Interviewer: The target is a GFA family protein from Alphaproteobacteria: MPKGSCLCGAVRFTIDAEIAEATACHCSQCRKQTGHFLVDCEVPRKALSVTGDVTWFRSSRKVRRGFCATCGSVLFWDPVIDTDWTAVAMGAIDAPTGARLTRHIYTSQKGDYYRIPEDEEQEAFPPC

The starting antibody Fv, with heavy (HC) and light (LC) chains each numbered sequentially: VH: QVQLVQSGAEVKKPGASVKVSCKASGYIFTDYDISWVRQAPGQGLEWMGVIHPEGQTKYAQKLQGRVTMTTDTSTSTAYMELRSLRSDDTAVYYCARKGHRRMDVWGQGTTVTVSS VL: DIQMTQSPSSLSASVGDRVTITCRASEDIYFSLSWYQQKPGKAPKLLIYAASTLHTGVPSRFSGSGSGTDFTLTISSLQPEDFATYYCQQYYRGVTFGQGTKLEIK

In silico complex, binder last:
């Protein structure tokens, strides 16, 4: 059962689900919040158990972003409308994750200073 | 309640165009995409494309150049126009609300018949 | 394009039977699979998304399983209203439907 935390350990979590695929979001919000791009995995909301105080930034009408106010770790990307799912930052999950980064979304907003491997799927916008 | 109501049946000749409307209600129109799916008589479902709230579109490769999808956010209505109609475009055309990972609400369907 | 192949193309079963329908993707789609039910003359209805998550309001006799390339829809105890055609649909890269499986009740 995957588990993880923020850098300082004030926020901890467990995931009662298999994680196999990670997605990189290159949108401007994800890049500004993380300093690069956000790699996350989607998990059933009911599978995620969190202890400690998560600070939330409502970055749009549809999304809030969870982080640790003490250490700054980016932890969660959370849709606030009509979803059974949430997203967990891959960097906050303890190894081994069993997951592979296979998809990149919002590549139309990608930073100019890096390349995406050719064998990873790219979408200018989220897939349908 | 979430609802998609489509325009009525159309009969067209080969070479003509058809524009089907899909009026949404019961949710914030710009929160979801609209996908279009068609079904020829006795056949399976065929995805045609999707339009995002911001106007961005993605079309099935087979239909590139013949299809245009638009929205009017002031009326919460999506449109699909198919041009240069052929007899094998005879189908029921559906709109569906597309959220993350799923098309959860579908219109009732619009029958388009293309015959000479 | 990712091809989706359903098996069987059709089947007949009795009320109360356990029914399974399979869907195979031509390449790894991870969990990016949905199942739809369509009755004659009606729009499709979402049953399952993310391979195994039941959509709200769908009876618990429906279940989905699988990942990668092989997926299964199961009806644990077939009811008269389950007479329909079932479609799988991938959304990993583009969108493709399987060809459908027609379920006829004896």
């Amino acid at each position: 059962m995957p588990k993880g935390s923020c850098l300082c350990g004030a926020v901890r979590f467990t995931i009662d689900a298999e994680i196999a695929e990670a997605t990189a979001c290159h949108c401007s919000q994800c890049r500004k919040q993380t300093g690069h791009f956000l790699v996350d995995c989607e998990v059933p909301r009911k599978a995620l158990s969190v202890t400690g105080d998560v600070t939330w930034f409502r970055s749009s009408r549809k999304v809030r972003r969870g982080f640790c106010a003490t250490c700054g770790s980016v932890l969660f990307w959370d849709p606030v409308i009509d979803t059974d799912w949430t997203a967990v930052a891959m960097g906050a999950i303890d190894a081994p994750t069993g997951a592979r980064l296979t998809r990149h979304i919002y590549t139309s907003q990608k930073g100019d200073y890096y390349r995406i491997p050719e064998d990873e799927e790219q979408e200018a916008f989220p897939p349908c | 309640q979430v609802q998609l109501v489509q325009s009525g049946a159309e009969v067209k000749k080969p070479g003509a165009s058809v524009k089907v409307s899909c009026k949404a209600s019961g949710y914030i129109f710009t929160d979801y995409d609209i996908s279009w799916v068609r079904q020829a008589p006795g056949q399976g479902l065929e995805w045609m494309g999707v339009i995002h709230p911001e106007g961005q579109t993605k079309y099935a490769q087979k239909l590139q150049g013949r299809v245009t999808m638009t929205t009017d956010t002031s009326t919460s209505t999506a449109y699909m126009e198919l041009r240069s109609l052929r007899s094998d475009d005879t189908a029921v055309y559906y709109c569906a609300r597309k959220g993350h990972r799923r098309m959860d609400v579908w219109g009732q369907g619009t029958t388009v018949t293309v015959s000479s | 394009d990712i091809q989706m192949t359903q098996s069987p193309s059709s089947l007949s079963a009795s009320v109360g039977d356990r029914v399974t329908i399979t869907c195979r993707a031509s390449e790894d789609i991870y969990f990016s699979l949905s199942w739809y039910q369509q009755k004659p003359g009606k729009a499709p209805k979402l049953l399952i998304y993310a391979a195994s998550t039941l959509h709200t309001g769908v009876p618990s006799r429906f279940s989905g399983s699988g990942s990668g390339t092989d997926f299964t829809l199961t009806i644990s105890s077939l009811q008269p209203e389950d007479f329909a055609t079932y479609y799988c649909q991938q959304y990993y890269r583009g969108v493709t439907f399987g060809q459908g499986t027609k379920l006829e009740i004896k």

Designer: Every structure and binding outcome here is computed rather than measured.

Interviewer: HC His100 hydrogen-bonds to target Glu42, and LC Tyr92 rests against target Glu21 and Arg103. Is it true that HC His100Thr with LC Tyr92Arg would leave binding unaffected?

Designer: No, predicted binding drops sharply. The mutant has no reliable pose, so neither mutation can be singled out.

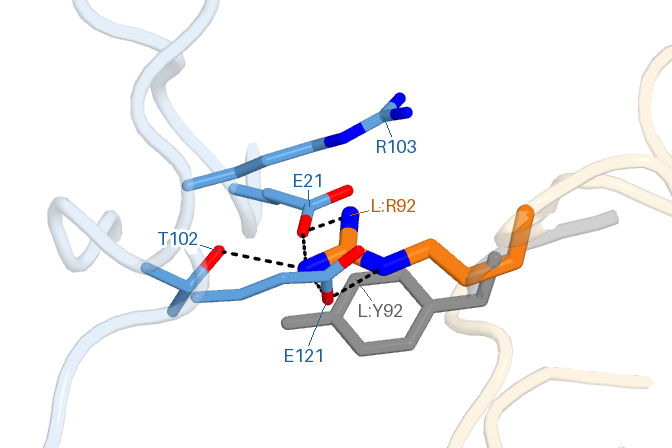
LC Tyr92Arg near target Glu21, Thr102, Arg103 and Glu121, with old side chains gray, new ones orange and target residues blue. Each close-up shows one of several predicted models, with close polar atoms joined by dashes; some don't hold up in repeat predictions, and the text doesn't count them.

Interviewer: HC Lys98 touches target Cys128, HC Arg102 pairs with target Asp82, and LC Ala50 has no stable contact. Does HC Lys98Leu/Arg102Glu with LC Ala50Val/Tyr92Phe reduce binding?

Designer: Yes, predicted binding falls steeply, again without a dependable pose. Putting glutamate where arginine met an aspartate may turn attraction into repulsion.

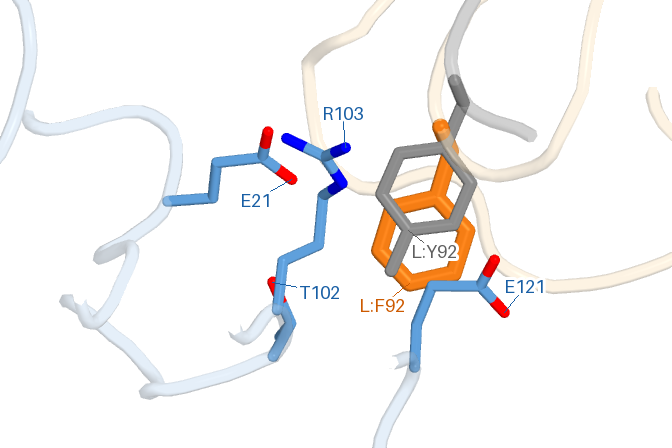
LC Tyr92Phe near target Glu21, Thr102, Arg103 and Glu121.

Interviewer: HC His52 grazes target Phe125 and Pro126, while LC Tyr91 grazes target Arg103, Pro127 and Cys128. How does HC His52Phe with LC Tyr91Arg/Tyr92Arg look?

Designer: Promising: predicted binding improves, making this the baseline. HC Phe52 settles against target Phe125 and Pro126, and LC Arg91 hydrogen-bonds to the target's Cys128 backbone. LC Arg92 forms salt bridges with target Glu21 and Glu121 and hydrogen-bonds to Thr102, plausibly offsetting its closeness to positive Arg103. Tyr92Arg also appeared in the first mutant, so its partners seem to matter.

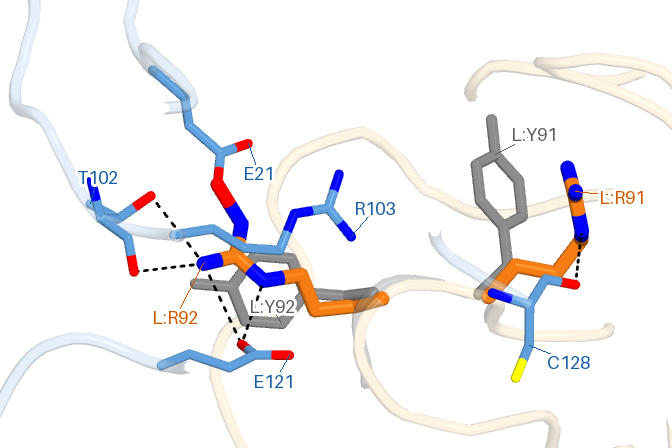
LC Tyr91Arg/Tyr92Arg with target Glu21, Thr102, Arg103, Glu121 and Cys128.

Interviewer: HC Arg102 now bridges target Asp82 and Asp84. LC Tyr30 lies against target Glu21 and Thr102, and LC Ala50 brushes target Trp85. Would HC Arg102His with LC Tyr30Leu/Ala50Glu bind less well than the baseline?

Designer: Yes, far less well in the prediction, and no trustworthy pose emerges. Shorter, mostly neutral histidine probably cannot serve both aspartates, though the other mutations may contribute.

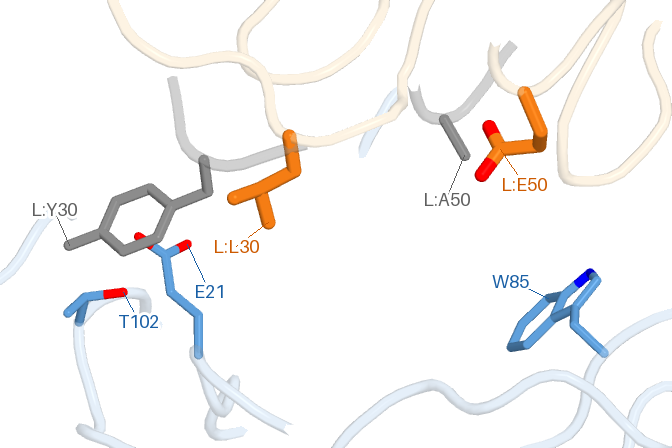
LC Tyr30Leu/Ala50Glu near target Glu21, Trp85 and Thr102.

Interviewer: HC Asp31 pairs with target Arg61, and HC Gln56 touches target Phe125. Is it true that HC Asp31Met/Gln56Tyr with LC Tyr30Arg/Arg92Glu would leave binding unaffected?

Designer: No, modelled binding drops heavily. HC Met31 and Tyr56 add packing, and LC Arg30 pairs with target Glu21. But the salt bridges from HC 31 and LC 92 vanish, and LC Glu92 faces target Glu21's like charge, which likely outweighs those gains.

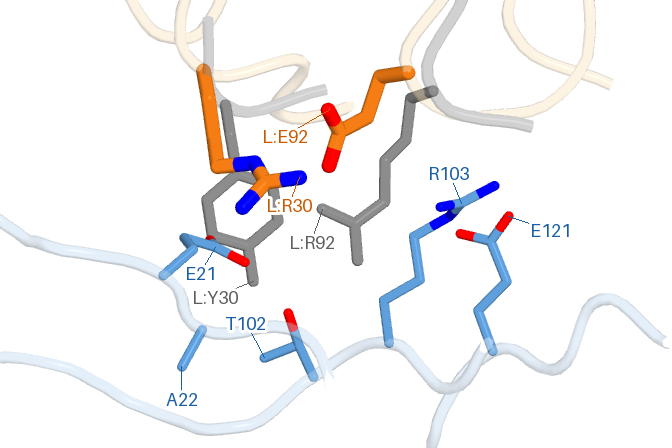
LC Tyr30Arg/Arg92Glu with target Glu21, Thr102, Arg103 and Glu121.

Interviewer: HC Glu54 pairs with target Lys62, and LC Arg91 holds the target's Cys128 backbone. Does HC Glu54Gln with LC Tyr30Ser/Arg91Lys reduce binding?

Designer: Yes, greatly, by prediction, and the pose shifts. HC Gln54 trades the salt bridge for contact with target Pro126, LC Ser30 misses target Thr102, and LC Lys91 finds no lasting partner. Several anchors seem to loosen together.

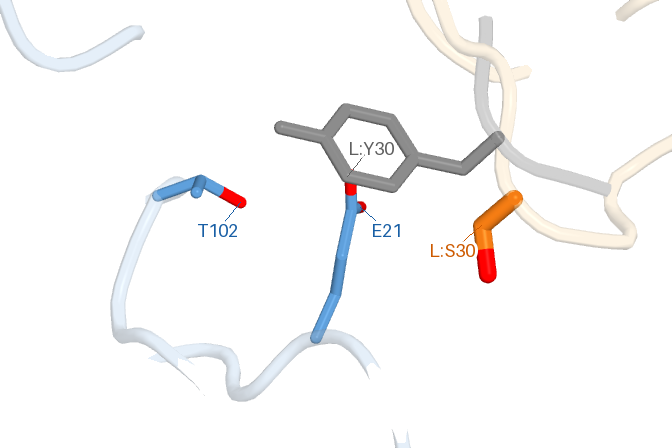
LC Tyr30Ser with target Glu21 and Thr102.

Interviewer: HC Phe52 covers target Phe125 and Pro126, and framework LC Tyr49 hydrogen-bonds to target Asp84. How does HC Phe52Tyr with LC Tyr49Arg look?

Designer: Poor: predicted binding deteriorates badly. With no credible pose, contacts cannot tell us whether the added hydroxyl or the arginine is responsible.

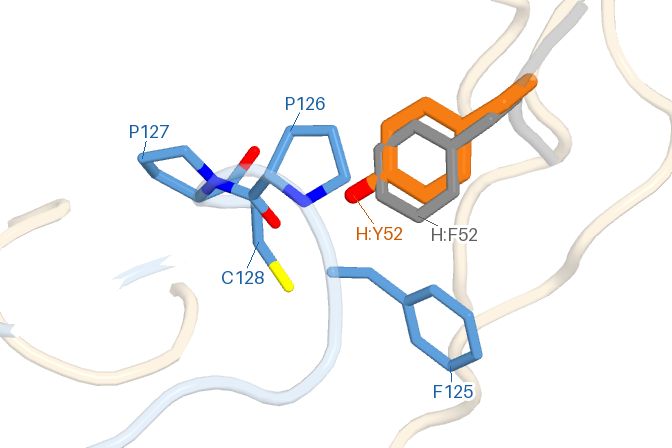
HC Phe52Tyr, overlaid on the baseline pose, beside target Phe125, Pro126, Pro127 and Cys128.

Interviewer: Return to the residues meeting target Asp82 and Asp84, Glu21 and Thr102, and Cys128. Would HC Arg102His with LC Tyr30Phe/Arg91Gln bind less well?

Designer: Yes, it is expected to bind much less well. HC His102 reaches neither aspartate, LC Phe30 keeps only target Glu21, and LC Gln91 loses the hydrogen bond. Every replacement of HC Arg102 so far accompanies a large decline, suggesting its charge matters, though it never changes alone.

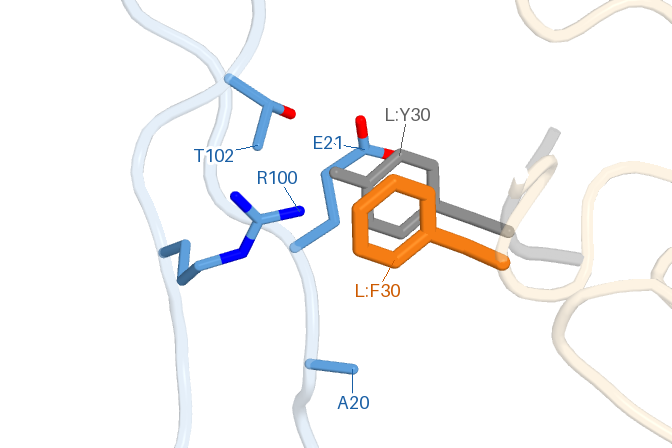
LC Tyr30Phe near target Ala20, Glu21, Arg100 and Thr102.

Interviewer: HC Pro53 skims target Lys62, and LC Arg93 leans on target Glu121. Is it true that HC Pro53Asp with LC Arg93Lys would leave binding unaffected?

Designer: No, predicted binding rises, and both mutations join the baseline. HC Asp53 forms a salt bridge with target Lys62, and HC Glu54 gains a hydrogen bond to target Tyr106. LC Lys93 merely preserves the old contact, so the new charge pair is the likelier cause.

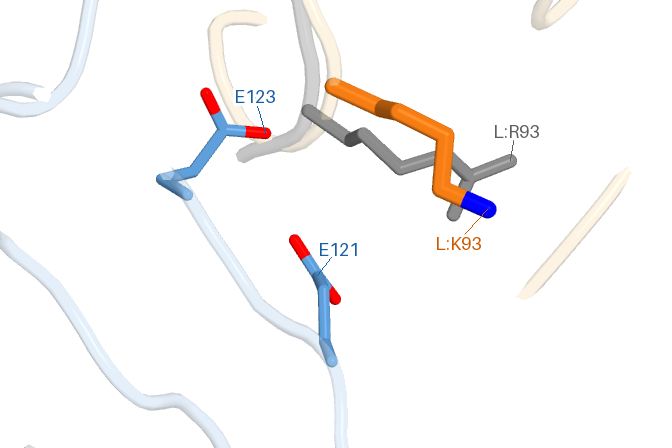
LC Arg93Lys with target Glu121 and Glu123.

Interviewer: HC Lys98 hydrogen-bonds to the target's Pro127 backbone and touches Cys128, while LC Thr53 brushes target Trp85. Does HC Lys98Trp with LC Thr53Ile reduce binding?

Designer: Yes, the predicted loss is large. HC Trp98 keeps the packing but loses the hydrogen bond, HC Phe52 slips off target Phe125, and LC Ile53 makes little contact. A slender, positive side chain probably suits the target's C-terminus better than a bulky ring.

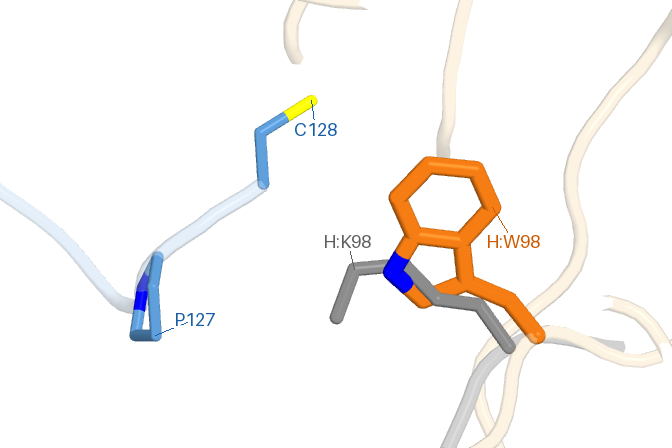
HC Lys98Trp with target Pro127 and Cys128.

Interviewer: LC Gly94 and Val95 both just reach target Cys128. How does LC Gly94Leu/Val95Pro look?

Designer: Unremarkable, with predicted binding about unchanged, so the baseline stays. LC Pro95 sits closer against target Cys128 while LC Leu94 remains marginal. Extra nonpolar contact here apparently adds little.

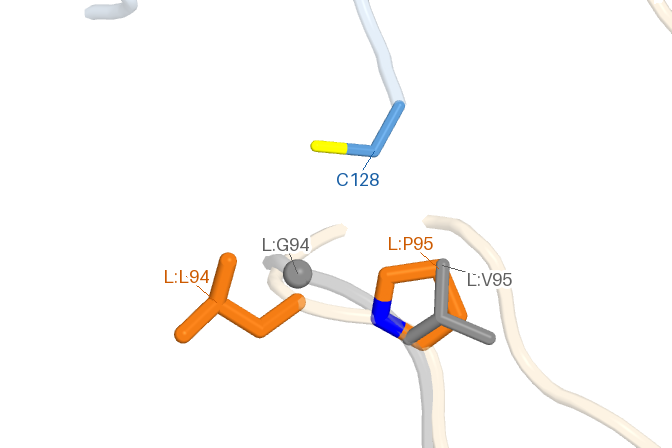
LC Gly94Leu/Val95Pro with target Cys128.

Interviewer: HC Phe29 and Asp33 have no regular target contact. HC His100 rests on target Pro79 and Ile81, its backbone bonding to Asp82. Would HC Phe29Leu/Asp33Tyr/His100Thr bind less well?

Designer: Yes, less well in the model. HC Tyr33 reaches target Pro126 and HC Thr100 adds a hydrogen bond to target Asp82, but the packing on Pro79 and Ile81 goes, as does the bond to Tyr106. HC Leu29 stays off the interface, though it might alter the loop's shape.

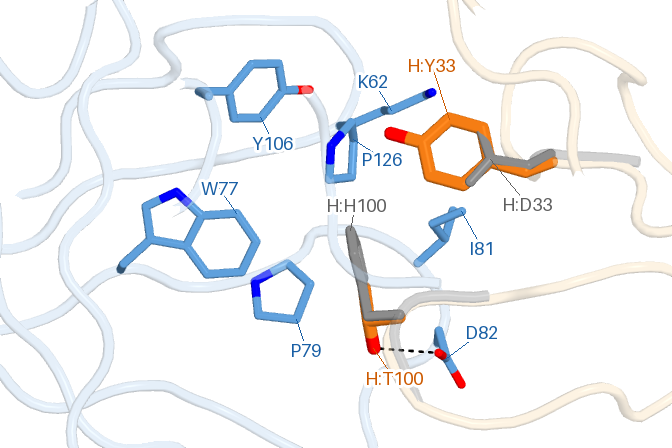
HC Asp33Tyr/His100Thr near target Lys62, Pro79, Ile81, Asp82 and Pro126.

Interviewer: HC Val50 and LC Val95 graze target Cys128, and LC Arg92 bridges target Glu21 and Glu121. Is it true that HC Val50Ile with LC Arg92His/Val95Leu would leave binding unaffected?

Designer: No, computed binding drops sharply. LC His92 retains only a backbone hydrogen bond to target Arg103. HC Ile50 stays peripheral, and LC Leu95's packing against target Cys128 probably cannot compensate for the lost salt bridges.

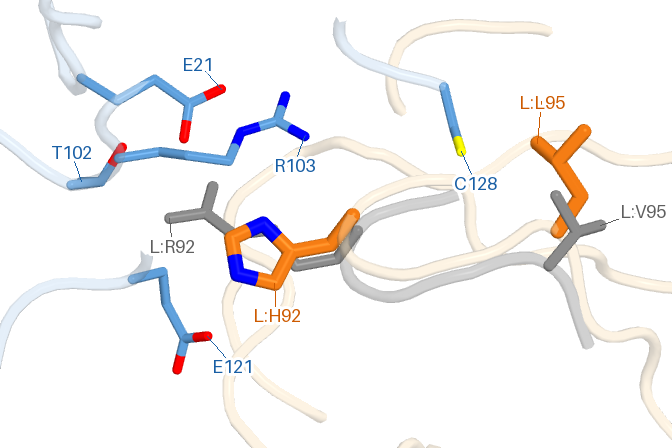
LC Arg92His/Val95Leu with target Glu21, Thr102, Arg103, Glu121 and Cys128.

Interviewer: HC Asp33 still lacks a partner, HC Gln56 touches target Phe125, HC His100 meets target Pro79, Ile81 and Asp82, and LC Thr53 brushes target Trp85. Does HC Asp33Tyr/Gln56Asn/His100Thr with LC Thr53Asp reduce binding?

Designer: No, it increases predicted binding and becomes the baseline. HC Tyr33 hydrogen-bonds to target Lys62 and touches Pro126. HC Thr100 nestles against target Ile81 and Trp85 and hydrogen-bonds to Asp82 and Trp85, while HC Asn56 keeps its contact. LC Asp53 sits near target Asp84, a like charge that doesn't explain the gain. Asp33Tyr/His100Thr fared worse alongside Phe29Leu, so its fit seems to depend on context.

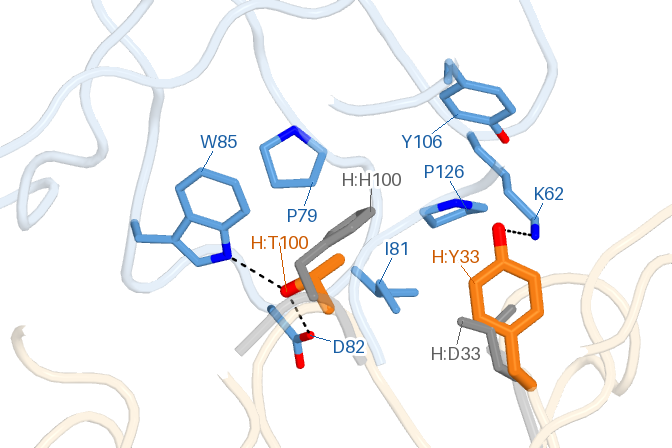
HC Asp33Tyr/His100Thr with target Lys62, Ile81, Asp82, Trp85 and Pro126.

Interviewer: LC Phe31 skims target Ala20, and LC Arg91 now rests on target Cys128. How does HC Asn56Gln/Thr100His, undoing two of those mutations, look with LC Phe31Gly/Arg91Tyr?

Designer: Poor: predicted binding deteriorates. HC Gln56 still touches target Phe125, but HC His100 lacks threonine's side-chain hydrogen bonds, LC Gly31 loses contact and LC Tyr91 only grazes the target. Those losses plausibly add up.

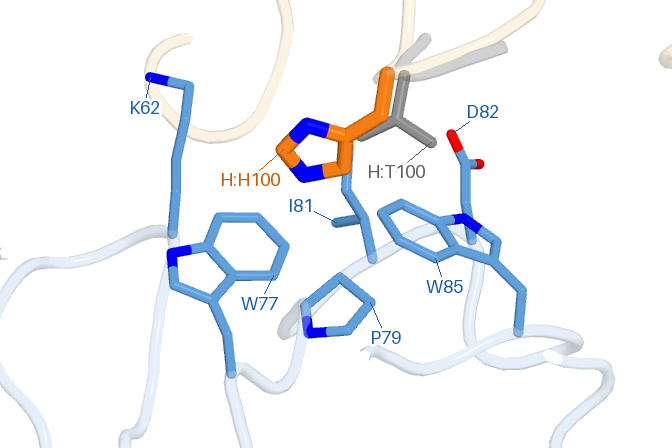
HC Thr100His with target Pro79, Ile81, Asp82 and Trp85.

Interviewer: Which design comes out best?

Designer: The one carrying HC Asp33Tyr/His52Phe/Pro53Asp/Gln56Asn/His100Thr and LC Thr53Asp/Tyr91Arg/Tyr92Arg/Arg93Lys. It has a confidently modelled interface and is predicted to bind far better than the start: VH: QVQLVQSGAEVKKPGASVKVSCKASGYIFTDYYISWVRQAPGQGLEWMGVIFDEGNTKYAQKLQGRVTMTTDTSTSTAYMELRSLRSDDTAVYYCARKGTRRMDVWGQGTTVTVSS VL: DIQMTQSPSSLSASVGDRVTITCRASEDIYFSLSWYQQKPGKAPKLLIYAASDLHTGVPSRFSGSGSGTDFTLTISSLQPEDFATYYCQQRRKGVTFGQGTKLEIK

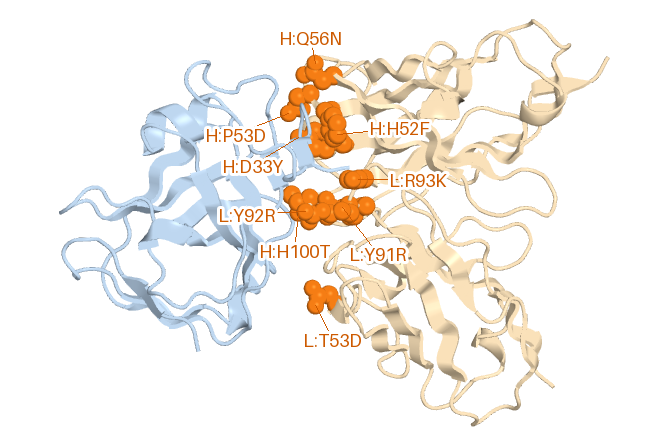
The final complex, target pale blue and binder pale orange, with side chains that differ from the start as orange spheres.

Interviewer: What does this target want from a binder?

Designer: The predictions favor matched charges, although mutations always came in groups, so individual roles are inferred. Arginine suits LC 92, facing target Glu21 and Glu121, and HC 102, facing target Asp82 and Asp84. Aspartates suit HC 31 and 53, opposite target Arg61 and Lys62.

At the target's tail, from Phe125 to Cys128, they favor HC Phe52 for packing, with long, positive HC Lys98 and LC Arg91 at the very end. Tyrosines at LC 30 and 49 are worth keeping, and HC Tyr33 and Thr100 can add hydrogen bonds in a suitable context.

Avoid neutralizing or reversing those charge pairs, putting a bulky ring at HC 98, or giving up salt bridges for extra hydrophobic contact.